Student: The target is a phosphoenolpyruvate-utilizing N-terminal domain-containing protein from Lactobacillaceae, possibly just one domain.

Target sequence: VGIDKSYLLVDPSLAFPYNEKIKDVAAEESRLDKALSASKDDLKKIEAKAEKNLGKEEAEVFQAHITILSDPELVSGIKAQIEHKQINAESALKNVTDNYIATFETMTDNAYMQERAADIRDIAKRVTSH

Starting 87-residue minibinder: SERERRLRAVEAALARYRSNLAAEIEFLAKVRAKLAEVRRRMAEEGESEELRSQEGILLIFIRYLQNMIAITRRAIARLERERRELQ

The two are predicted to dock like this:
Amino acid sequence: VGIDKSYLLVDPSLAFPYNEKIKDVAAEESRLDKALSASKDDLKKIEAKAEKNLGKEEAEVFQAHITILSDPELVSGIKAQIEHKQINAESALKNVTDNYIATFETMTDNAYMQERAADIRDIAKRVTSH
Amino acid sequence: SERERRLRAVEAALARYRSNLAAEIEFLAKVRAKLAEVRRRMAEEGESEELRSQEGILLIFIRYLQNMIAITRRAIARLERERRELQ
């Protein structure tokens, strides 16, 4: 008779229950839309600060990063996971953005482009926190 | 002098932005090559969820890199004009 080790499968680094199943797809997609909207508002504030402190070109870089989170291919991919796997929005977002970032990182070893991958990772974490 | 400091700053920024532009252009070429490979596989093997997912990611990269290239080129053009004015 062994001790149940199911608790050891939970990743303590996650701020949410990973791949927890959901009951209401429409409600979960609404939660995702709200989190994305809130994240865009926060990032617009950061963009405005960057324009004021660093100039127009730096603000445009922030806008380019923000646009990734609104990209229809990314959004539809997240919603497809919610619909097909019946998992929470946080897990679907993490799965899709982890795949995106990993693909980006493996396609280039250029240090400047690796910094762009890190920027995208930071933005994805901000969305998850909503 | 202040003019000389500003000129050195402009030239340092130009070197940095030109290096960034080269990296952005090189990565865009790699992404386009990979997209062509993914699309070739879809034509030969049929569309799968994996291949469609890869295509979507690569399209996001292309749009992002095109934006970044445009931004970097504008910054270079502005700095080149500033350098001419300081010389």
């Amino acid at each position: 008779v062994g001790i149940d080790k199911s608790y050891l499968l939970v990743d303590p680094s996650l701020a949410f229950p990973y791949n927890e199943k959901i009951k209401d797809v429409a409600a979960e997609e609404s939660r995702l839309d709200k989190a994305l909207s809130a994240s865009k508002d926060d990032l617009k504030k950061i963009e405005a600060k960057a324009e004021k402190n660093l100039g127009k070109e730096e603000a445009e870089v922030f806008q380019a990063h923000i646009t990734i989170l609104s990209d229809p291919e990314l959004v539809s991919g997240i919603k497809a996971q919610i619909e097909h796997k019946q998992i929470n929005a946080e897990s679907a977002l993490k799965n899709v953005t982890d795949n995106y970032i990993a693909t980006f990182e493996t396609m280039t070893d250029n240090a400047y482009m690796q910094e762009r991958a890190a920027d995208i990772r930071d933005i994805a974490k901000r969305v998850t926190s909503h | 002098s202040e003019r000389e400091r500003r000129l050195r700053a402009v030239e340092a920024a130009l070197a940095r932005y030109r290096s960034n532009l080269a990296a952005e252009i090189e990565f865009l070429a790699k992404v386009r090559a990979k997209l062509a490979e993914v699309r070739r596989r879809m034509a030969e093997e049929g569309e799968s969820e994996e291949l469609r997912s890869q295509e979507g990611i690569l399209l996001i990269f292309i749009r992002y890199l095109q934006n970044m290239i445009a931004i970097t080129r504008r910054a270079i053009a502005r700095l080149e004009r500033e350098r001419r004015e300081l010389q």

How does the binder sit?

Tutor: All structures and outcomes here are computed, with no experiments behind them. On the binder's first helix, Glu24 hydrogen-bonds to target Tyr112, and Phe27 rests against target Phe104, Met107, Thr108 and Met113. On its second, Ile57, Ile60 and Phe61 gather around target Tyr100, while Arg63, Arg74 and Arg78 form salt bridges with target Asp71, Glu60 and Glu57, respectively.

Student: Would you expect Phe27 to Tyr, Lys30 to Arg, Leu65 to His and Ala75 to Ile to destabilise the complex?

Tutor: Yes, it is predicted to be destabilised. Tyr27 loses target Thr108, and binder Lys34 and Leu58 lose target Met107. Tyr27 and His65 may be too polar for this greasy patch, but the trial isolates neither.

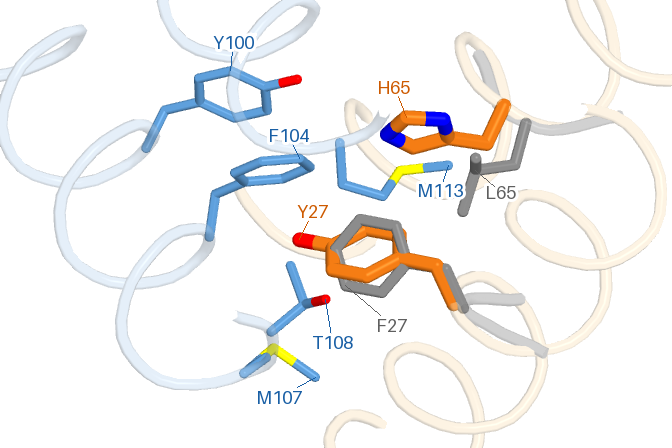
Phe27 to Tyr and Leu65 to His, old side chains gray and new orange, with target Phe104, Met107 and Met113 in blue. Each close-up shows one of several predicted models, with close polar atoms joined by dashes; some don't hold up in repeat predictions, and the text doesn't count them.

Student: Characterise the effect of Asn20 to Lys, Val31 to Ala, Leu58 to Met and Phe61 to Trp.

Tutor: Unfavourable: predicted binding suffers. Trp61 reaches target Ile120 and hydrogen-bonds to the target's Tyr100 backbone, but gives up Thr103 and Met107. The shortened Ala31 only grazes that methionine, so poorer coverage there may contribute.

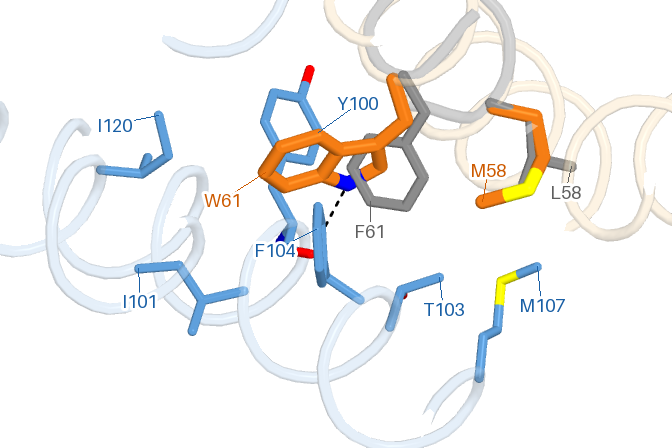
Phe61 to Trp and Leu58 to Met, with target Tyr100, Met107 and Ile120.

Student: For tighter binding, is a variant with Lys34 to Met, Ile57 to Glu, Ile60 to Leu and Arg63 to Met worth synthesizing?

Tutor: No, it is predicted to bind far worse, and it cannot be placed reliably on the target. Plausibly it hurts to remove the salt bridge to target Asp71 while putting a charge against target Tyr100.

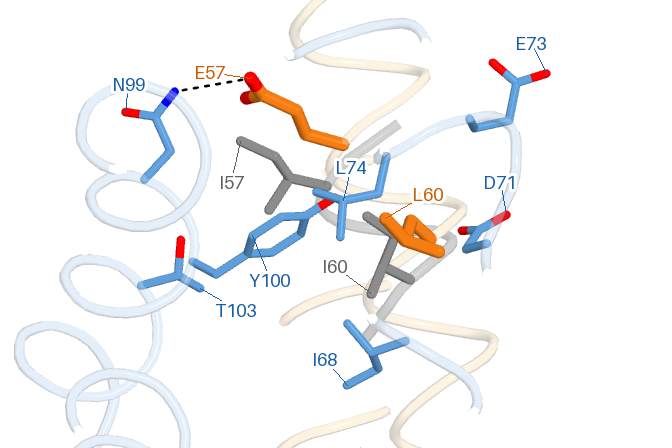
Ile60 to Leu and Ile57 to Glu, with target Asp71, Leu74, Tyr100 and Thr103.

Student: I'm deciding whether to order Phe27 to Trp. Does it bind better or worse than the current lead?

Tutor: Worse; predicted binding drops sharply. Trp27 gains a hydrogen bond to target Thr108 but loses target Phe104, and binder Tyr64 loses its hydrogen bond to target His65. The larger ring probably cannot settle where phenylalanine does.

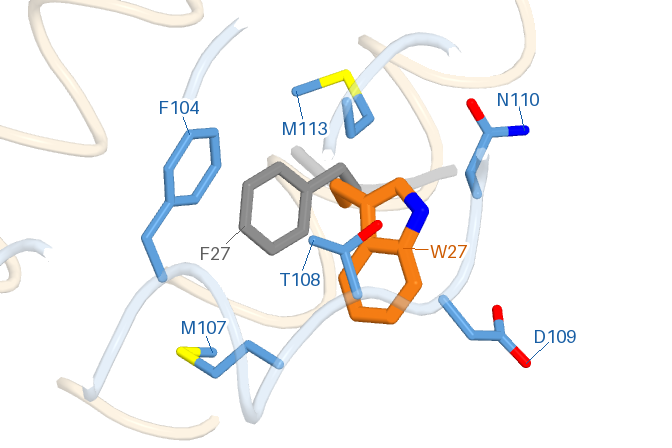
Phe27 to Trp, with target Phe104, Met107, Thr108 and Met113.

Student: Sort Phe61 to Ile into one of three bins: stronger binder, weaker binder or no change.

Tutor: Stronger binder, by prediction, and it becomes the current lead. Ile61 keeps target Tyr100, Thr103 and Phe104 while releasing Met107. Binder Ile57, Tyr64 and Arg78 pick up target Asn99, Arg116 and Lys56, respectively, so a smaller hydrophobic residue may let the helix seat better. The bond to target His65 disappears here too, suggesting it is dispensable.

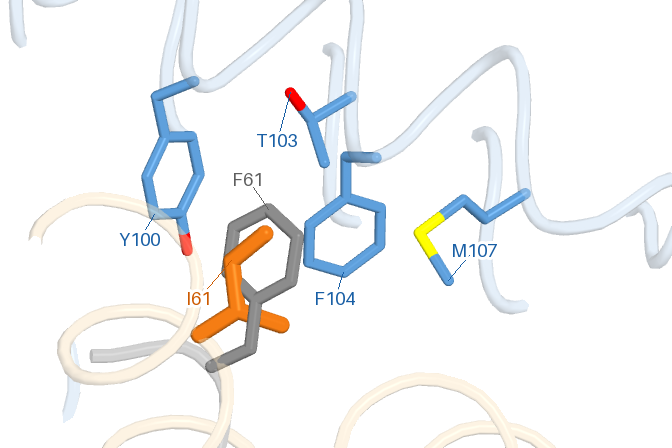
Phe61 to Ile, with target Tyr100, Thr103, Phe104 and Met107.

Student: How would Glu24 to Asp, Phe27 to Leu, Asn67 to Asp and Ala75 to Tyr change the interaction?

Tutor: They are expected to weaken it greatly. Leu27 keeps the same partners, but Asp24 loses the hydrogen bond to target Tyr112. Tyr75 bonds to the backbone of target Glu57, while binder Arg78 loses its packing there and its salt bridge to target Glu60, perhaps through crowding.

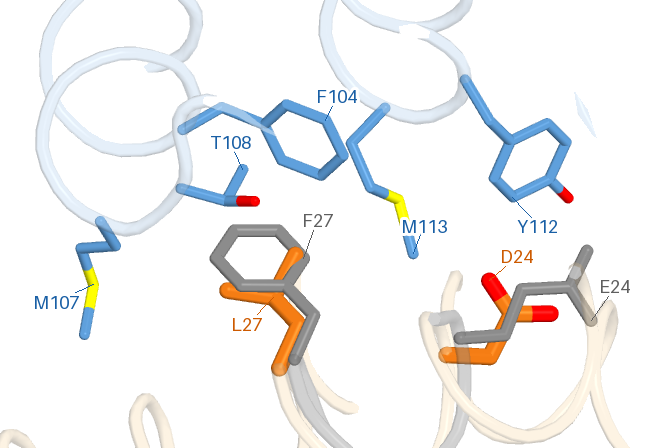
Phe27 to Leu and Glu24 to Asp, with target Phe104, Tyr112 and Met113.

Student: Would you expect Glu24 to Asp, Gly56 to Asp, Ile57 to Leu and Ile60 to Met to destabilise the complex?

Tutor: Yes, the predicted destabilisation is large. Asp56 puts a negative charge near target Glu73, which probably repels it. Met60 loses target Asp71 and Glu73, and Leu57 loses target Thr103. Asp24 keeps the bond to target Tyr112 this time, so the shorter acid can reach.

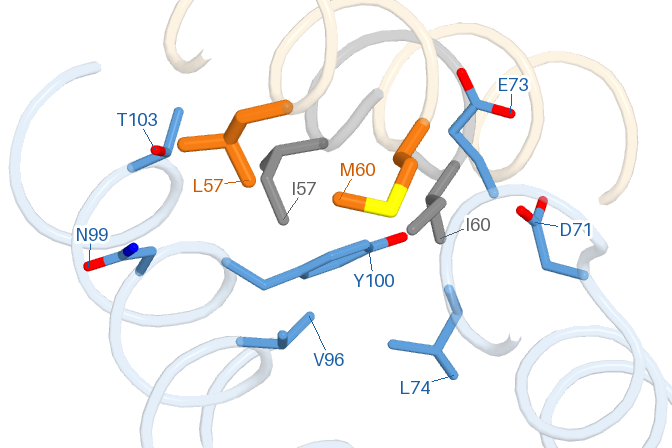
Ile60 to Met and Ile57 to Leu, with target Asp71, Glu73, Tyr100 and Thr103.

Student: Characterise the effect of Ile71 to Val.

Tutor: Neutral: predicted binding is essentially unaltered, so the current lead keeps Ile71. Valine still lies against target Glu60 and adds target Val61, suggesting that isoleucine's extra carbon does little.

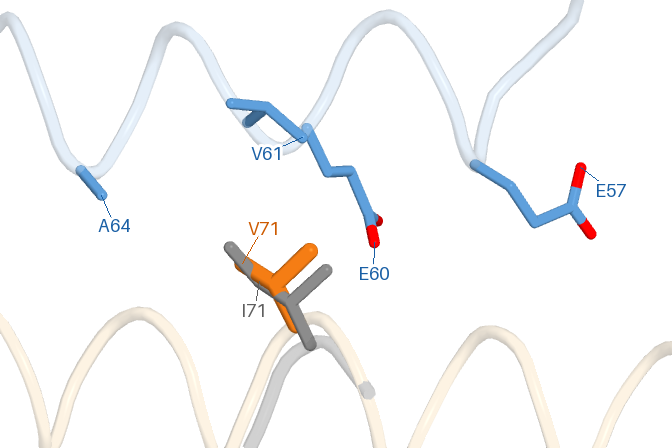
Ile71 to Val, with target Glu60 and Val61.

Student: Is Asn20 to Tyr, Gly56 to Arg, Leu79 to Phe and Glu82 to Arg a combination worth synthesizing?

Tutor: Yes, it is predicted to bind more tightly, and all four mutations join the current lead. Where glycine hardly reaches target Glu73, Arg56 forms a salt bridge and also meets target Gly77. Phe79 gains contact with target Glu57, Tyr20 stays against target Tyr112, and Arg82 has no lasting partner. Charge pairing is a plausible contributor, though no mutation can take sole credit.

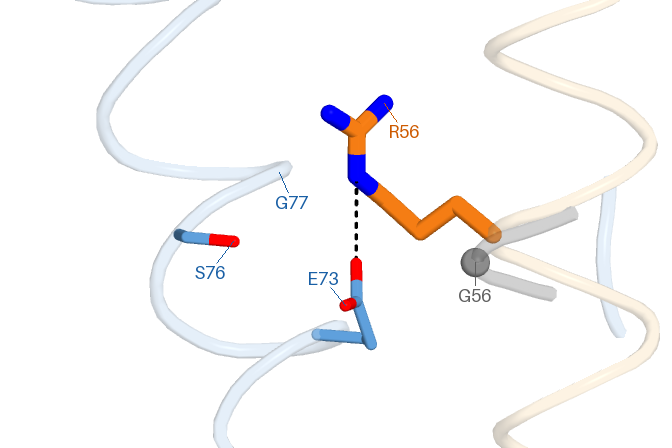
Gly56 to Arg, with target Glu73, Ser76 and Gly77.

Student: Suppose I order Ile71 to Val on this new background. Better or worse?

Tutor: Neither; it is predicted to be about the same, and Ile71 stays. Either side chain covers target Glu60, which again suggests tolerance for a small trim.

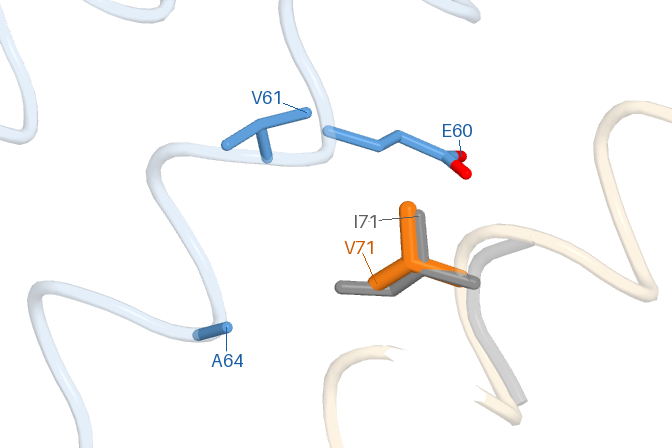
Ile71 to Val, with target Glu60, Val61 and Ala64.

Student: Sort Val31 to Leu, Ile71 to Val, Arg74 to Lys and Ala75 to Ser, together: stronger, weaker or no change?

Tutor: Weaker, as modelled. Leu31, Val71 and Ser75 retain target Met107, Glu60 and Glu57, respectively, and Lys74 even gains a salt bridge to target Glu60. The contacts don't explain this decline.

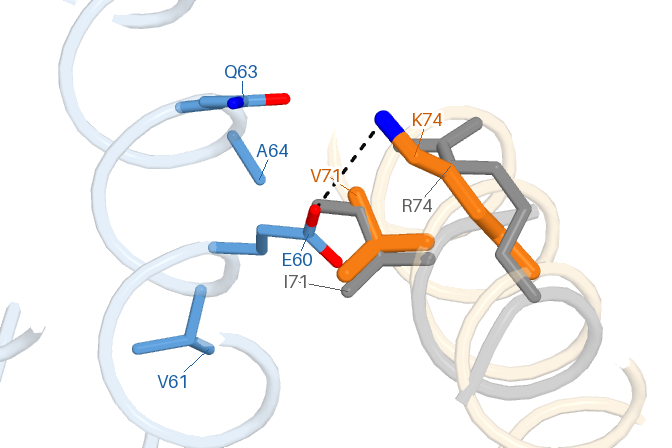
Ile71 to Val and Arg74 to Lys, with target Glu60, Val61 and Gln63.

Student: How would Tyr17 to Phe, Ala23 to Tyr, Val31 to Thr and Ala75 to Leu change the interaction?

Tutor: They would weaken it greatly, the prediction says. Tyr23 fills out against target Asn110, Tyr112 and Met113, but Phe17, lacking the hydroxyl, loses target Glu57. The more polar Thr31 only brushes target Met107, and binder Lys34 leaves it. Those losses may outweigh the added packing.

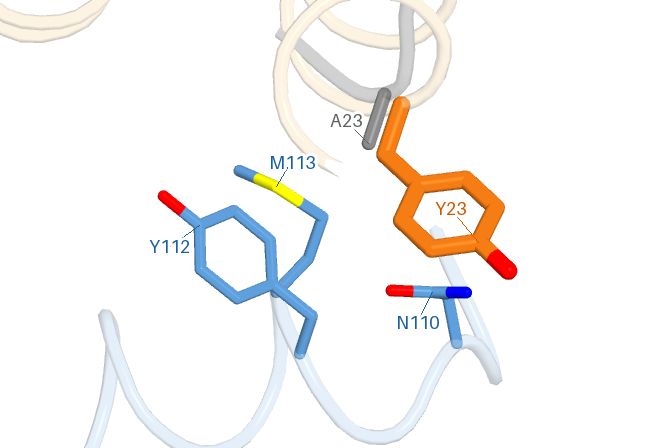
Ala23 to Tyr, with target Asn110, Tyr112 and Met113.

Student: Would you expect Phe79 to Arg to destabilise the complex?

Tutor: Yes, computed stability falls. Arg79 trades packing against target Glu57 for a salt bridge, while binder Tyr64 and Met68 lose target Ala64. A charge pair competing with water may be worth less than a ring covering the glutamate's carbon chain.

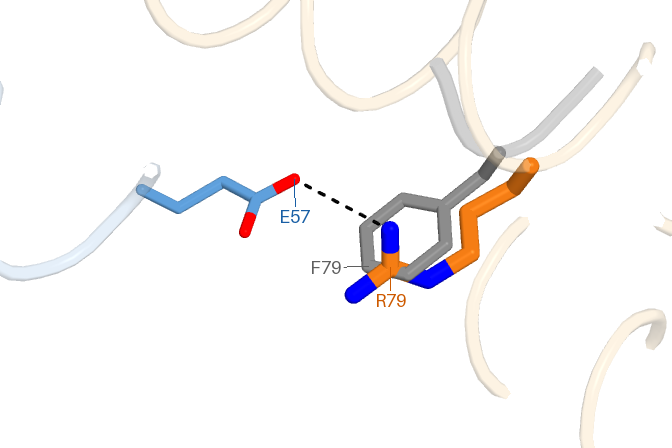
Phe79 to Arg, with target Glu57.

Student: Characterise the effect of Asn67 to Ala.

Tutor: Neutral: modelled binding holds steady, and the current lead stands. Asn67 only skims target Ala64 and Thr67, so there is probably little to lose, and alanine's contact with the former brings no clear gain.

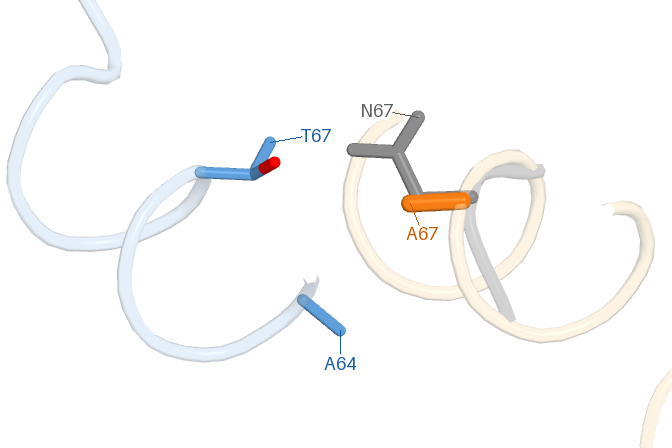
Asn67 to Ala, with target Ala64 and Thr67.

Student: Is a variant with Glu24 to Gly, Lys34 to Gln, Arg63 to Glu and Arg78 to Glu worth synthesizing?

Tutor: No, predicted binding is far worse, with no trustworthy bound arrangement. Arginines that pair with target Asp71, Glu57 and Glu60 become acids, probably turning attraction into repulsion. Gly24 also lacks the side chain that holds target Tyr112 and may loosen the helix.

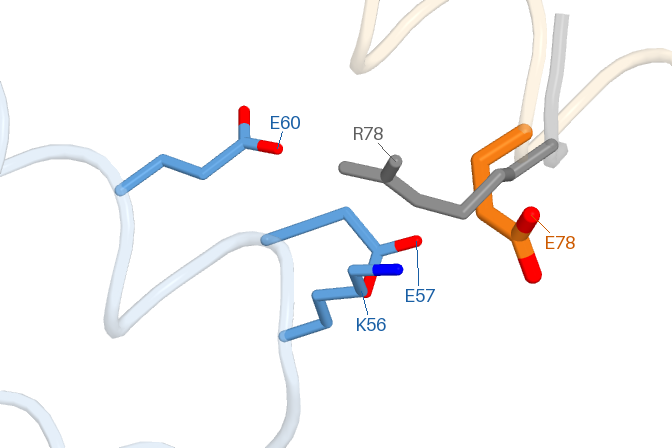
Arg78 to Glu, with target Lys56, Glu57 and Glu60.

Student: I'm considering ordering Met68 to Leu. Is it better or worse than the current lead?

Tutor: Neither; predicted binding is about the same, so Met68 stays. Leucine exchanges target Val61 and Ala64 for target Arg116, while binder Ile71 picks up that alanine. The shifts appear to balance.

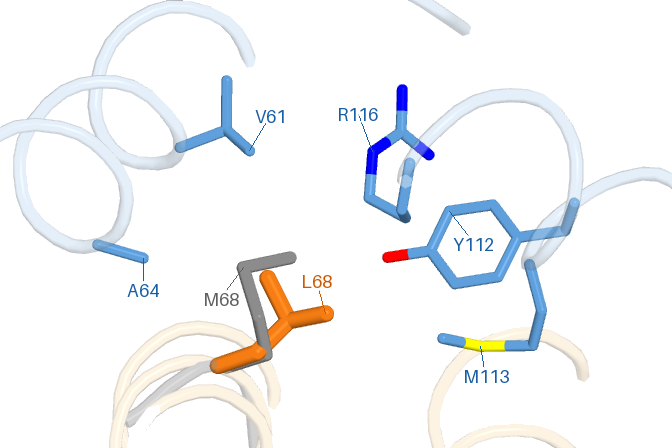
Met68 to Leu, with target Val61, Ala64 and Arg116.

Student: Which design comes out best?

Tutor: The one carrying Phe61 to Ile plus Asn20 to Tyr, Gly56 to Arg, Leu79 to Phe and Glu82 to Arg. It is predicted to bind far better than the start, with a confidently modelled interface.

Final sequence: SERERRLRAVEAALARYRSYLAAEIEFLAKVRAKLAEVRRRMAEEGESEELRSQERILLIIIRYLQNMIAITRRAIARFERRRRELQ

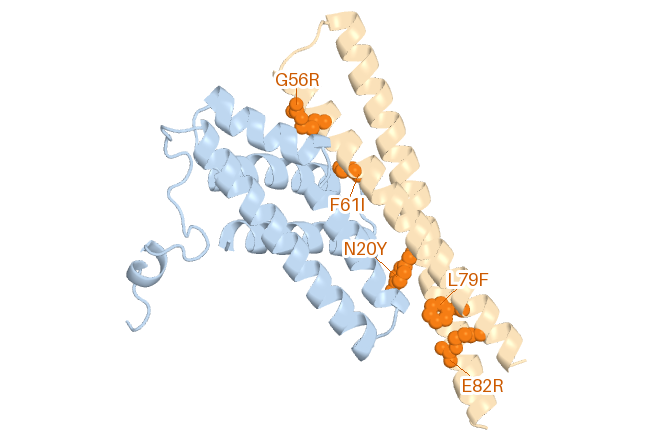
The whole final complex, target pale blue and binder pale orange, with side chains that differ from the start as orange spheres.

Student: What does this target want from a binder?

Tutor: The predictions favor a snug hydrophobic centre over target Tyr100, Phe104 and Met107, built from binder Phe27, Val31, Ile57, Ile60, Ile61 and Tyr64. Single mutations give the clearest lessons: phenylalanine over tryptophan at 27, isoleucine over phenylalanine at 61, and, further out, phenylalanine over arginine at 79.

Around that centre, they favor binder Glu24 bonding to target Tyr112, and arginines at 56, 63 and 78 facing the target's acids, though this evidence comes from combined mutations. Binder positions 67, 68 and 71 tolerate the modest swaps tried. The predictions argue against oversized or polar replacements in the centre, and against negative charges opposite target Glu57, Glu60, Asp71 and Glu73.